A binder for this site has to solve two chemical problems at once. The surface, mostly helical with some adjoining loops, mixes greasy leucine and valine side chains with charged ones, and covering the former risks stripping water from the latter. The target was the DNA binding domain of an excisionase family protein from Bacteroides, and the binder was a nanobody. All structures and binding outcomes here came from computed models of the complex, and none was measured.

Target sequence: MLMANIIVCDAKELQALVRAEVEAAVTAVLSAQNKQSQKRNVAPAYLGRNDAAELLRISLSTLGRLVQQGHLKCRKVGRRSLFLLSDLEKVVLTLNQ

Starting nanobody: QVQLQESGGGLVQAGGSLRLSCAASGIILRTSWNAWYRQTPGKQRERIAIIMRDGSTNYVDSVKGRFTISRDDAKNTMYLQMNSLIPEDTAVYYCNLMYSENDRLHTFWGRGTQVTVSS

Folding the sequences together gives this model.
């Protein structure tokens, strides 16, 4: 910001104005970084079919049966089958019993 | 570079106890899934215990009640406490780490440590 129409005759007034500008800029930067950090942390994670089967320690055919039986949800993106990581974690805790 | 180093294996008599350790570098264990596997000659490597990122655990039936997996986040080290050992527990034990990045599973293994249980 430039104060083209402001005449500053007192060094104390100029110092206060510069300090306010710096504090506002720092606050804006910190807010933007915090929002960007929160956005990154909420993105869901997925695995493809082969990796999901490896994590669960099951065959691809058994993975298919779990999906068919409704025990595990599958998302299609084009030709790819994707599995939500949080869903896989719940199944891991169940299958190894 | 992710590295896993097992220790604590050896020879023990049946009924005895051992504690295996897995020290990790290059990755923080609690941001990943951590497991112990074992392998006997001629057989496929078997996952016997897993600890999830939130601390939840699961075991195969053959070790439930005898083995306990745990993690010390401050030391970035995973443990397997093995009690009431039987000769069938004789195997090479492997530390395992898995994490997801860019929708791909990444898997790392230690070199293994031998556990021998004599009758």
């Amino acid at each position: 910001m430039l104060m083209a129409n402001i005449i500053v005759c007192d060094a104390k007034e100029l110092q206060a104005l510069v300090r306010a500008e710096v504090e506002a800029a720092v606050t804006a930067v910190l807010s933007a970084q915090n929002k960007q950090s929160q956005k990154r942390n909420v993105a869901p994670a997925y695995l493809g079919r082969n990796d999901a089967a490896e994590l669960l320690r099951i065959s691809l055919s058994t993975l298919g049966r779990l999906v068919q039986q409704g025990h595990l949800k599958c998302r299609k993106v084009g030709r790819r089958s994707l599995f939500l990581l949080s869903d896989l974690e719940k199944v891991v805790l169940t299958l190894n019993q | 570079q992710v590295q896993l180093q097992e220790s604590g294996g050896g020879l023990v008599q049946a009924g005895g106890s051992l504690r295996l350790s897995c020290a990790a570098s290059g990755i923080i264990l609690r941001t990943s899934w951590n497991a112990w596997y074992r392998q006997t000659p001629g057989k496929q490597r078997e996952r016997i215990a897993i600890i999830m990122r939130d601390g939840s655990t699961n075991y195969v039936d053959s070790v439930k009640g005898r083995f306990t997996i745990s993690r010390d986040d401050a030391k970035n080290t995973m443990y397997l406490q093995m009690n009431s050992l039987i000769p069938e527990d004789t195997a090479v034990y492997y530390c395992n780490l898995m994490y997801s990045e860019n929708d791909r599973l990444h898997t790392f293994w230690g070199r293994g440590t031998q556990v021998t249980v004599s009758s």

Residues are numbered sequentially along each chain, without an antibody numbering scheme. Each mutant was made from and compared with the template, meaning the best design up to that point.

Ile50Val, in the nanobody's CDR2, was predicted to impair binding. Ile50 had rested against the target's Val92, and the mutant could not be placed reliably on the target. Valine keeps the branched shape but is a carbon shorter, so it may have fallen short of its partner. The starting design remained the template.

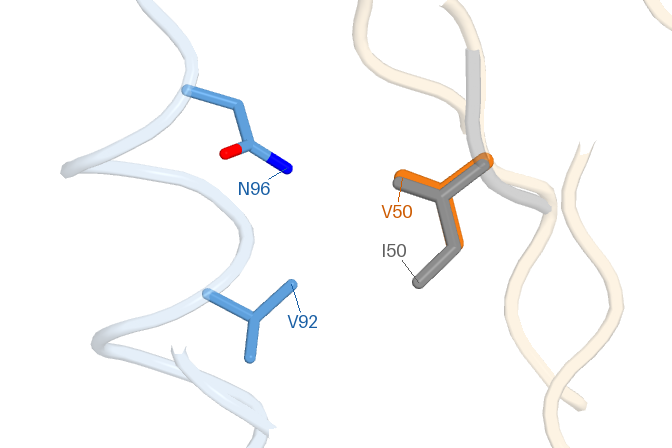
Ile50Val is overlaid on the template's pose near target Val92 and Asn96, with the old side chain gray, the new one orange and target residues blue. These views use one predicted model apiece and draw its polar contacts as dashes; some don't hold up in repeat predictions, and the text doesn't count them.

Met98Ile, in CDR3, was predicted to bind far worse and was dropped. Met98 had lain against the target's Leu55, and no dependable pose emerged without it. Both side chains are hydrophobic, so shape was the likelier issue: methionine is long and flexible, whereas isoleucine branches beside the backbone.

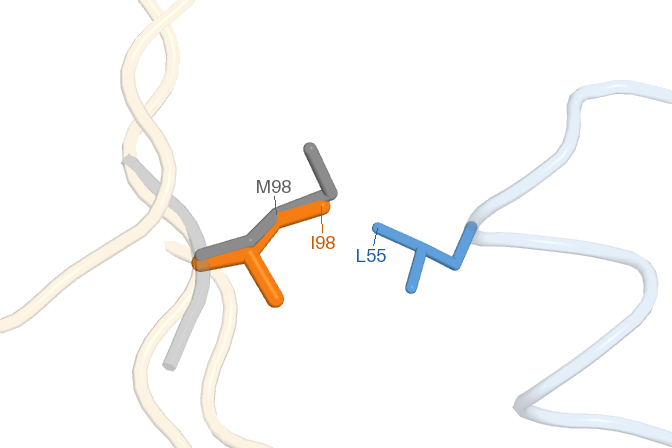
Met98Ile is overlaid on the template's pose near target Leu55.

With Ile50Ala, binding was again predicted to be worse, and isoleucine stayed. The mutant's placement was uncertain, but a lone methyl group would presumably cover little of the target's Val92.

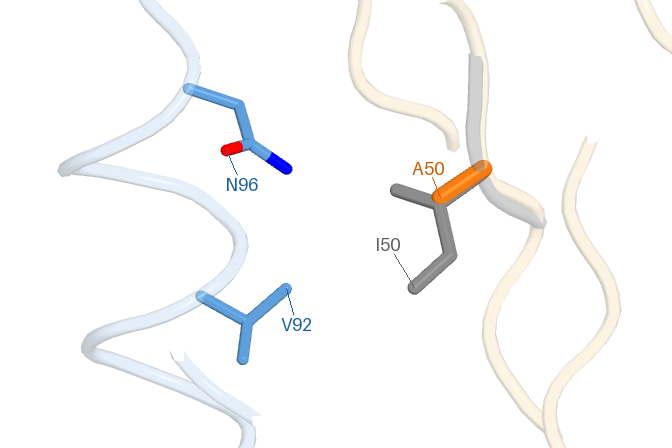
Ile50Ala is overlaid on the template's pose near target Val92 and Asn96.

The CDR3 pair Asp103Phe and Leu105Ala was predicted to impair binding and was discarded. Asp103 had touched the target's Tyr46, while Leu105 had nestled among Leu47, Asp51, Glu54 and Leu55 and made a backbone hydrogen bond to Asp51. Trimming so well connected a leucine could be costly, but the pose was unreliable and neither replacement was tested alone.

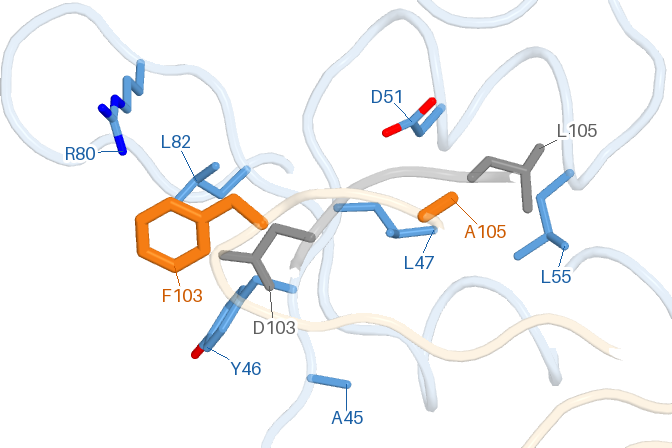
Asp103Phe and Leu105Ala are shown with target Tyr46, Leu47, Asp51 and Leu55.

A mutant combining Ser100Gln and Thr107Glu, also in CDR3, was predicted to bind worse, leaving the template unchanged. Ser100 had sat against the target's Leu85, and Thr107 had hydrogen-bonded to its Glu54. No trustworthy pose was found. A longer polar chain beside a leucine and a carboxylate facing another carboxylate were both plausible liabilities.

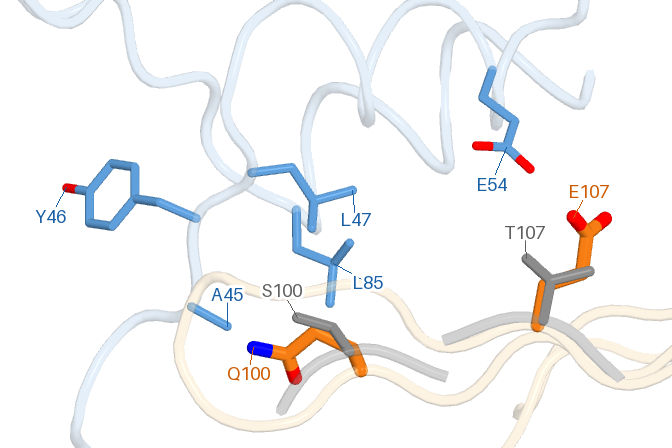
Ser100Gln and Thr107Glu are overlaid on the template's pose near target Leu47, Glu54 and Leu85.

For Arg53Trp, in CDR2, the prediction was far worse binding, so arginine was retained. It had formed a salt bridge with the target's Glu89. The mutant had no convincing pose, and the bulk of a rigid indole may have mattered as much as the missing charge.

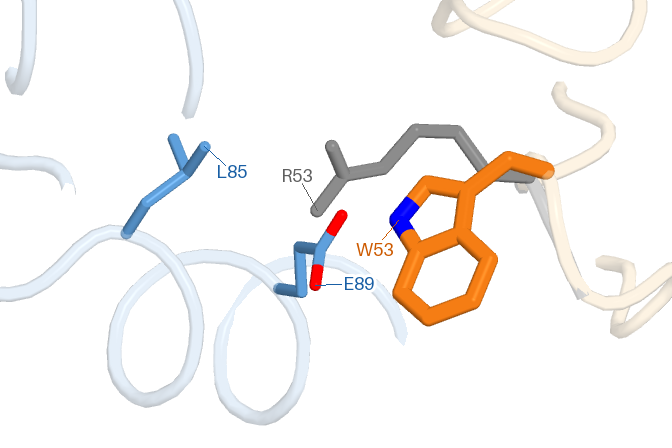
Arg53Trp is overlaid on the template's pose near target Leu85 and Glu89.

Trp33Tyr, in CDR1, was predicted to improve binding and became the template. Like tryptophan, tyrosine lay against the target's Leu55, Leu85 and Glu89 and hydrogen-bonded to Glu89. An aromatic ring with a polar donor suits such a mixed patch. The contacts did not explain the gain, however, and the nanobody's Ser100 even loosened from Leu85.

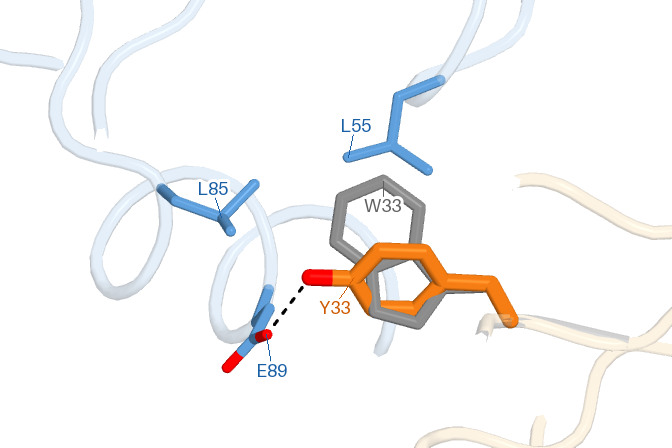
Trp33Tyr is shown with target Leu55, Leu85 and Glu89, the old binder overlaid on the new pose.

Tyr33Gln was predicted to impair binding severely, and tyrosine was kept. The mutant could not be positioned with confidence. Glutamine could in principle still donate a hydrogen bond to the target's Glu89, but it lacks the broad face that had covered Leu55 and Leu85.

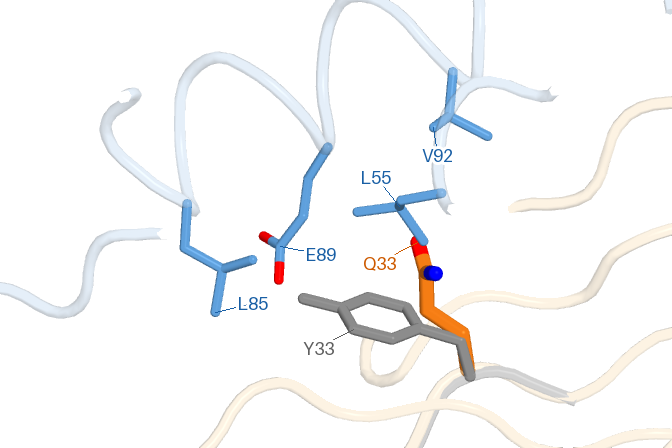
Tyr33Gln is overlaid on the template's pose near target Leu55, Leu85, Glu89 and Val92.

Together, Arg30Lys in CDR1, Arg53Thr and Ser56Thr in CDR2, and Asp103Thr in CDR3 left predicted binding about the same and were not adopted. Position 30 made no steady contact either way, and position 56 stayed against the target's Leu93. The pose shifted, and the salt bridge to Glu89 vanished. Thr103 gave up a hydrogen bond to the Tyr46 backbone but still touched that residue, reached Arg80 and Leu82, and hydrogen-bonded to Arg80 and, backbone to backbone, Gly48. Gains may have offset losses; in this combination the salt bridge was dispensable.

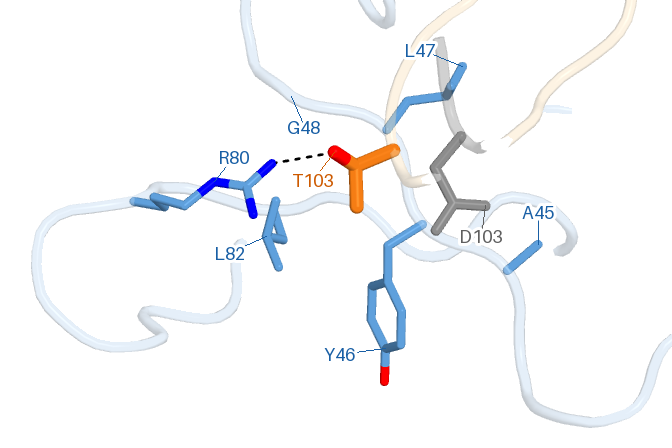
Asp103Thr is shown with target Tyr46, Gly48, Arg80 and Leu82.

Ile50Met was predicted to bind worse and was set aside. Where isoleucine had sat firmly on the target's Val92, methionine only grazed Val92 and Leu55, and the pose moved. The nanobody's Met52 lost Leu93, Asn58 lost its hydrogen bond to the Val92 backbone, and Val60 lost Gln97. With shorter and longer substitutes both faring worse, isoleucine's particular shape seemed to help seat CDR2.

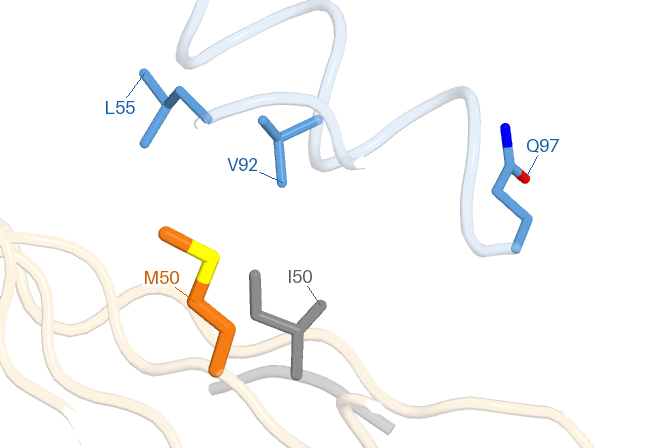
Ile50Met is shown with target Leu55, Val92 and Gln97.

Combining Tyr33Ser, Arg53Leu, Ser56Gly and the CDR3 replacement Arg104Leu was predicted to impair binding greatly, and none was kept. Arg104 had only brushed the target's Leu47 and Asp51, but the others removed the ring over Leu55 and Leu85, the charge beside Glu89 and the side chain against Leu93. Losing the ring was a reasonable suspect, though the pose was uncertain and the effects inseparable.

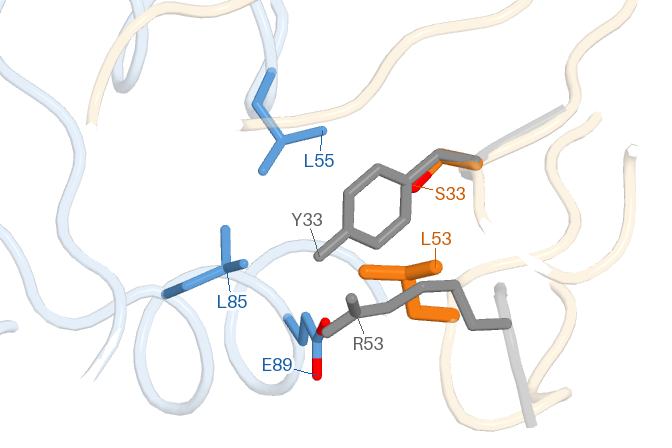
Tyr33Ser and Arg53Leu are overlaid on the template's pose near target Leu55, Leu85 and Glu89.

Met52Ile, in CDR2, was predicted to bind better and was carried forward. Methionine had touched the target's Glu89, Val92 and Leu93; isoleucine kept Glu89 and Leu93 but let go of Val92. The contacts alone offered no reason for the gain, although a stiffer side chain may lose less freedom on binding.

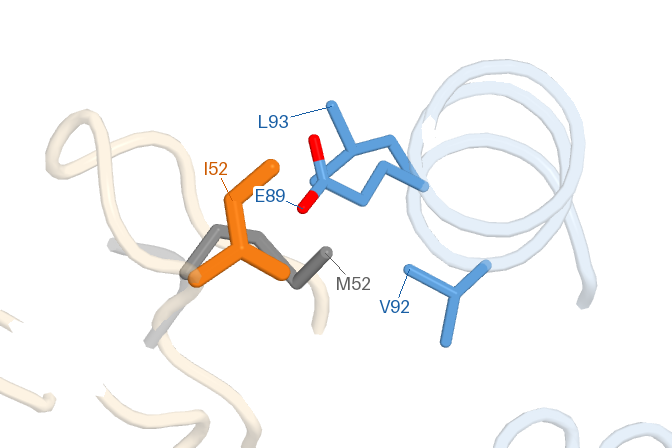
Met52Ile is shown with target Glu89, Val92 and Leu93.

Tyr99His with Ser100Val, both in CDR3, was predicted to improve binding, and both entered the template. Neither residue at 99 held a steady target contact. Ser100 had only skimmed the target's Leu47 and Leu85, whereas valine settled against both, as suits a small hydrophobic group. Elsewhere, the nanobody's Asp61 gained a hydrogen bond to Asn96, and Thr107 regained one to Glu54. Valine was the more obvious contributor, but it was not tested alone.

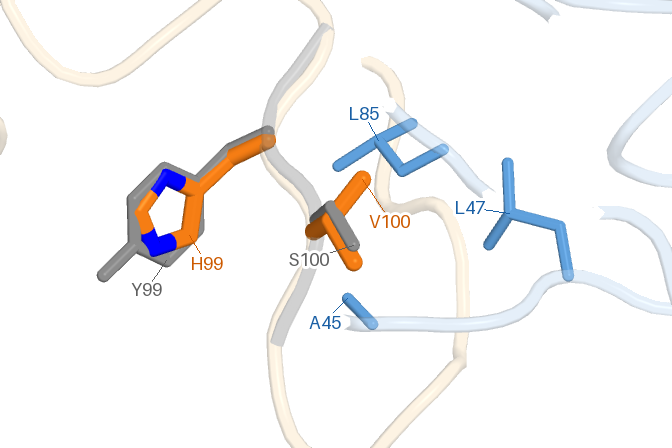
Ser100Val and Tyr99His are shown with target Ala45, Leu47 and Leu85.

A mutant carrying Leu29Val and Asn34Leu in CDR1, along with Ser56Arg and Asp103Asn, was predicted to bind better and became the template. Nanobody positions 29 and 34 had no steady target contact before or after. Arg56 lay against the target's Leu93, as serine had, and Asn103 kept the hydrogen bond to the Tyr46 backbone while losing the close fit against that residue. The nanobody's Arg53 newly touched Leu85. These modest changes did not reveal which replacement helped.

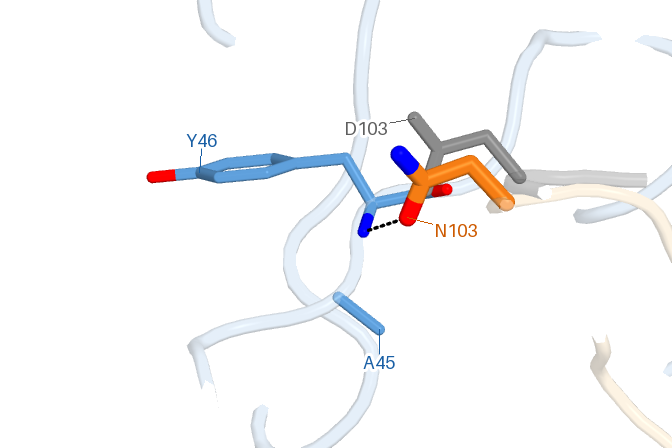
Asp103Asn is shown with target Ala45 and Tyr46, the old binder overlaid on the new pose.

Tyr33Arg was predicted to impair binding and was not retained. Arginine might have paired with the target's Glu89, yet it only brushed Leu55 and Val92, forfeiting tyrosine's contacts with Leu85 and Glu89. The framework also lost hydrogen bonds, from the Arg45 backbone to target Arg57 and from Arg47 to the backbone of target Leu55 and Leu56. A matching charge apparently could not stand in for the ring.

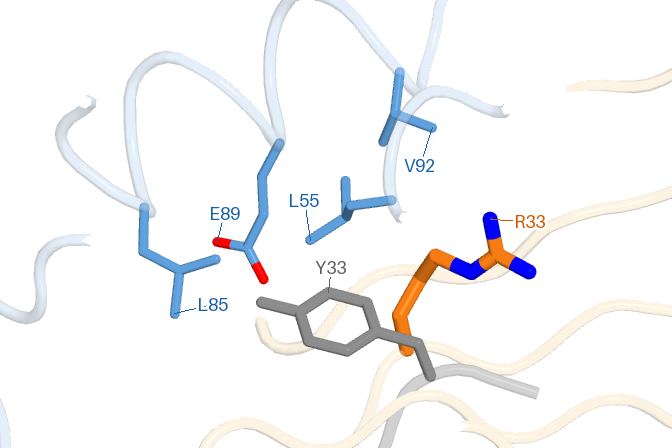
Tyr33Arg is shown with target Leu55, Leu85, Glu89 and Val92.

With Arg30Ser, Ile52Arg, Asn103Phe and Thr107Lys, the nanobody was predicted to bind far worse, so the template stood. Arg30, Asn103 and Thr107 had hydrogen-bonded to the target's Asn34 backbone, Tyr46 backbone and Glu54, respectively, and Ile52 had touched Glu89 and Leu93. The mutant's pose was unreliable. Disturbing these polar links while putting a charge beside Leu93 offered several possible causes.

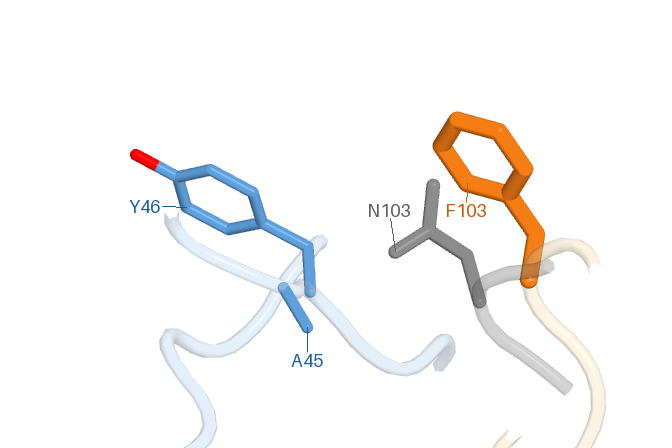
Asn103Phe is overlaid on the template's pose near target Ala45 and Tyr46.

Tyr33Phe, Asn58Gly in CDR2, Asn103Asp and Leu105Tyr were jointly predicted to impair binding sharply and were discarded. Phe33 kept tyrosine's nonpolar contacts but could not hydrogen-bond to the target's Glu89. Gly58 lost asparagine's bonds to the backbone of Val92, Leu93 and Leu95, and merely grazed Leu93. Asp103 still bonded to the Tyr46 backbone, while Tyr105 added Leu47 to leucine's neighbors but lost the backbone bond to Asp51. Nanobody Val60, Met98 and Thr107 also parted from Gln97, Leu55 and Glu54. The lost hydrogen bonds may explain the decline, though no single replacement could be blamed.

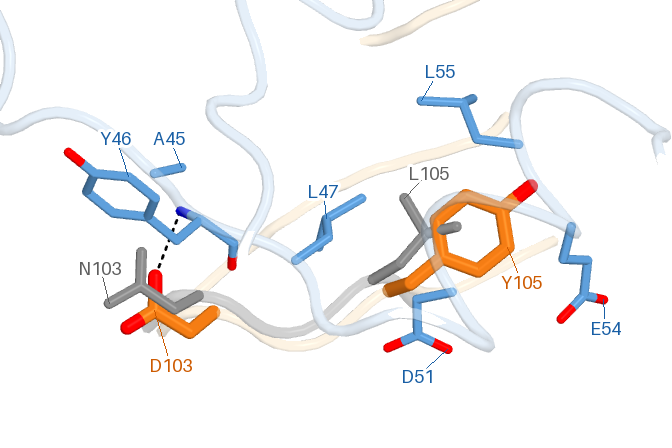
Leu105Tyr and Asn103Asp are shown with target Tyr46, Leu47, Asp51, Glu54 and Leu55.

The best design overall carried Leu29Val, Trp33Tyr, Asn34Leu, Met52Ile, Ser56Arg, Tyr99His, Ser100Val and Asp103Asn. It was predicted to bind far better than the starting nanobody, with a confidently modelled interface.

Final nanobody: QVQLQESGGGLVQAGGSLRLSCAASGIIVRTSYLAWYRQTPGKQRERIAIIIRDGRTNYVDSVKGRFTISRDDAKNTMYLQMNSLIPEDTAVYYCNLMHVENNRLHTFWGRGTQVTVSS

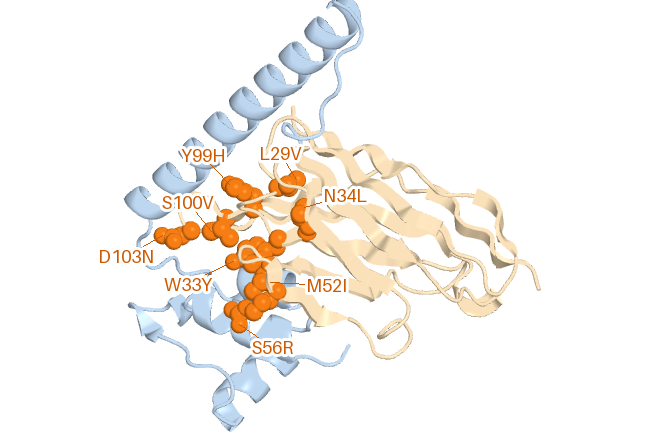
The final complex is shown with the target pale blue, the binder pale orange and side chains that differ from the start as orange spheres.

The predictions favored well-fitted cover for the target's hydrophobic residues, bordered by hydrogen bonds. On the nanobody, that meant Tyr33 spanning Leu55, Leu85 and Glu89, Ile50 on Val92, Ile52 by Leu93 and Met98 on Leu55. Less directly tested were Val100 against Leu47 and Leu85, Leu105 beside Leu55, and the polar links from Asn58 and Asn103 to the target backbone, Thr107 to Glu54 and Arg53 to Glu89. Framework Tyr37, Arg45 and Arg47 held the target's Arg57 but were never varied. The predictions argued against giving up the ring at 33, shortening or lengthening Ile50, branching at 98 and placing tryptophan at 53.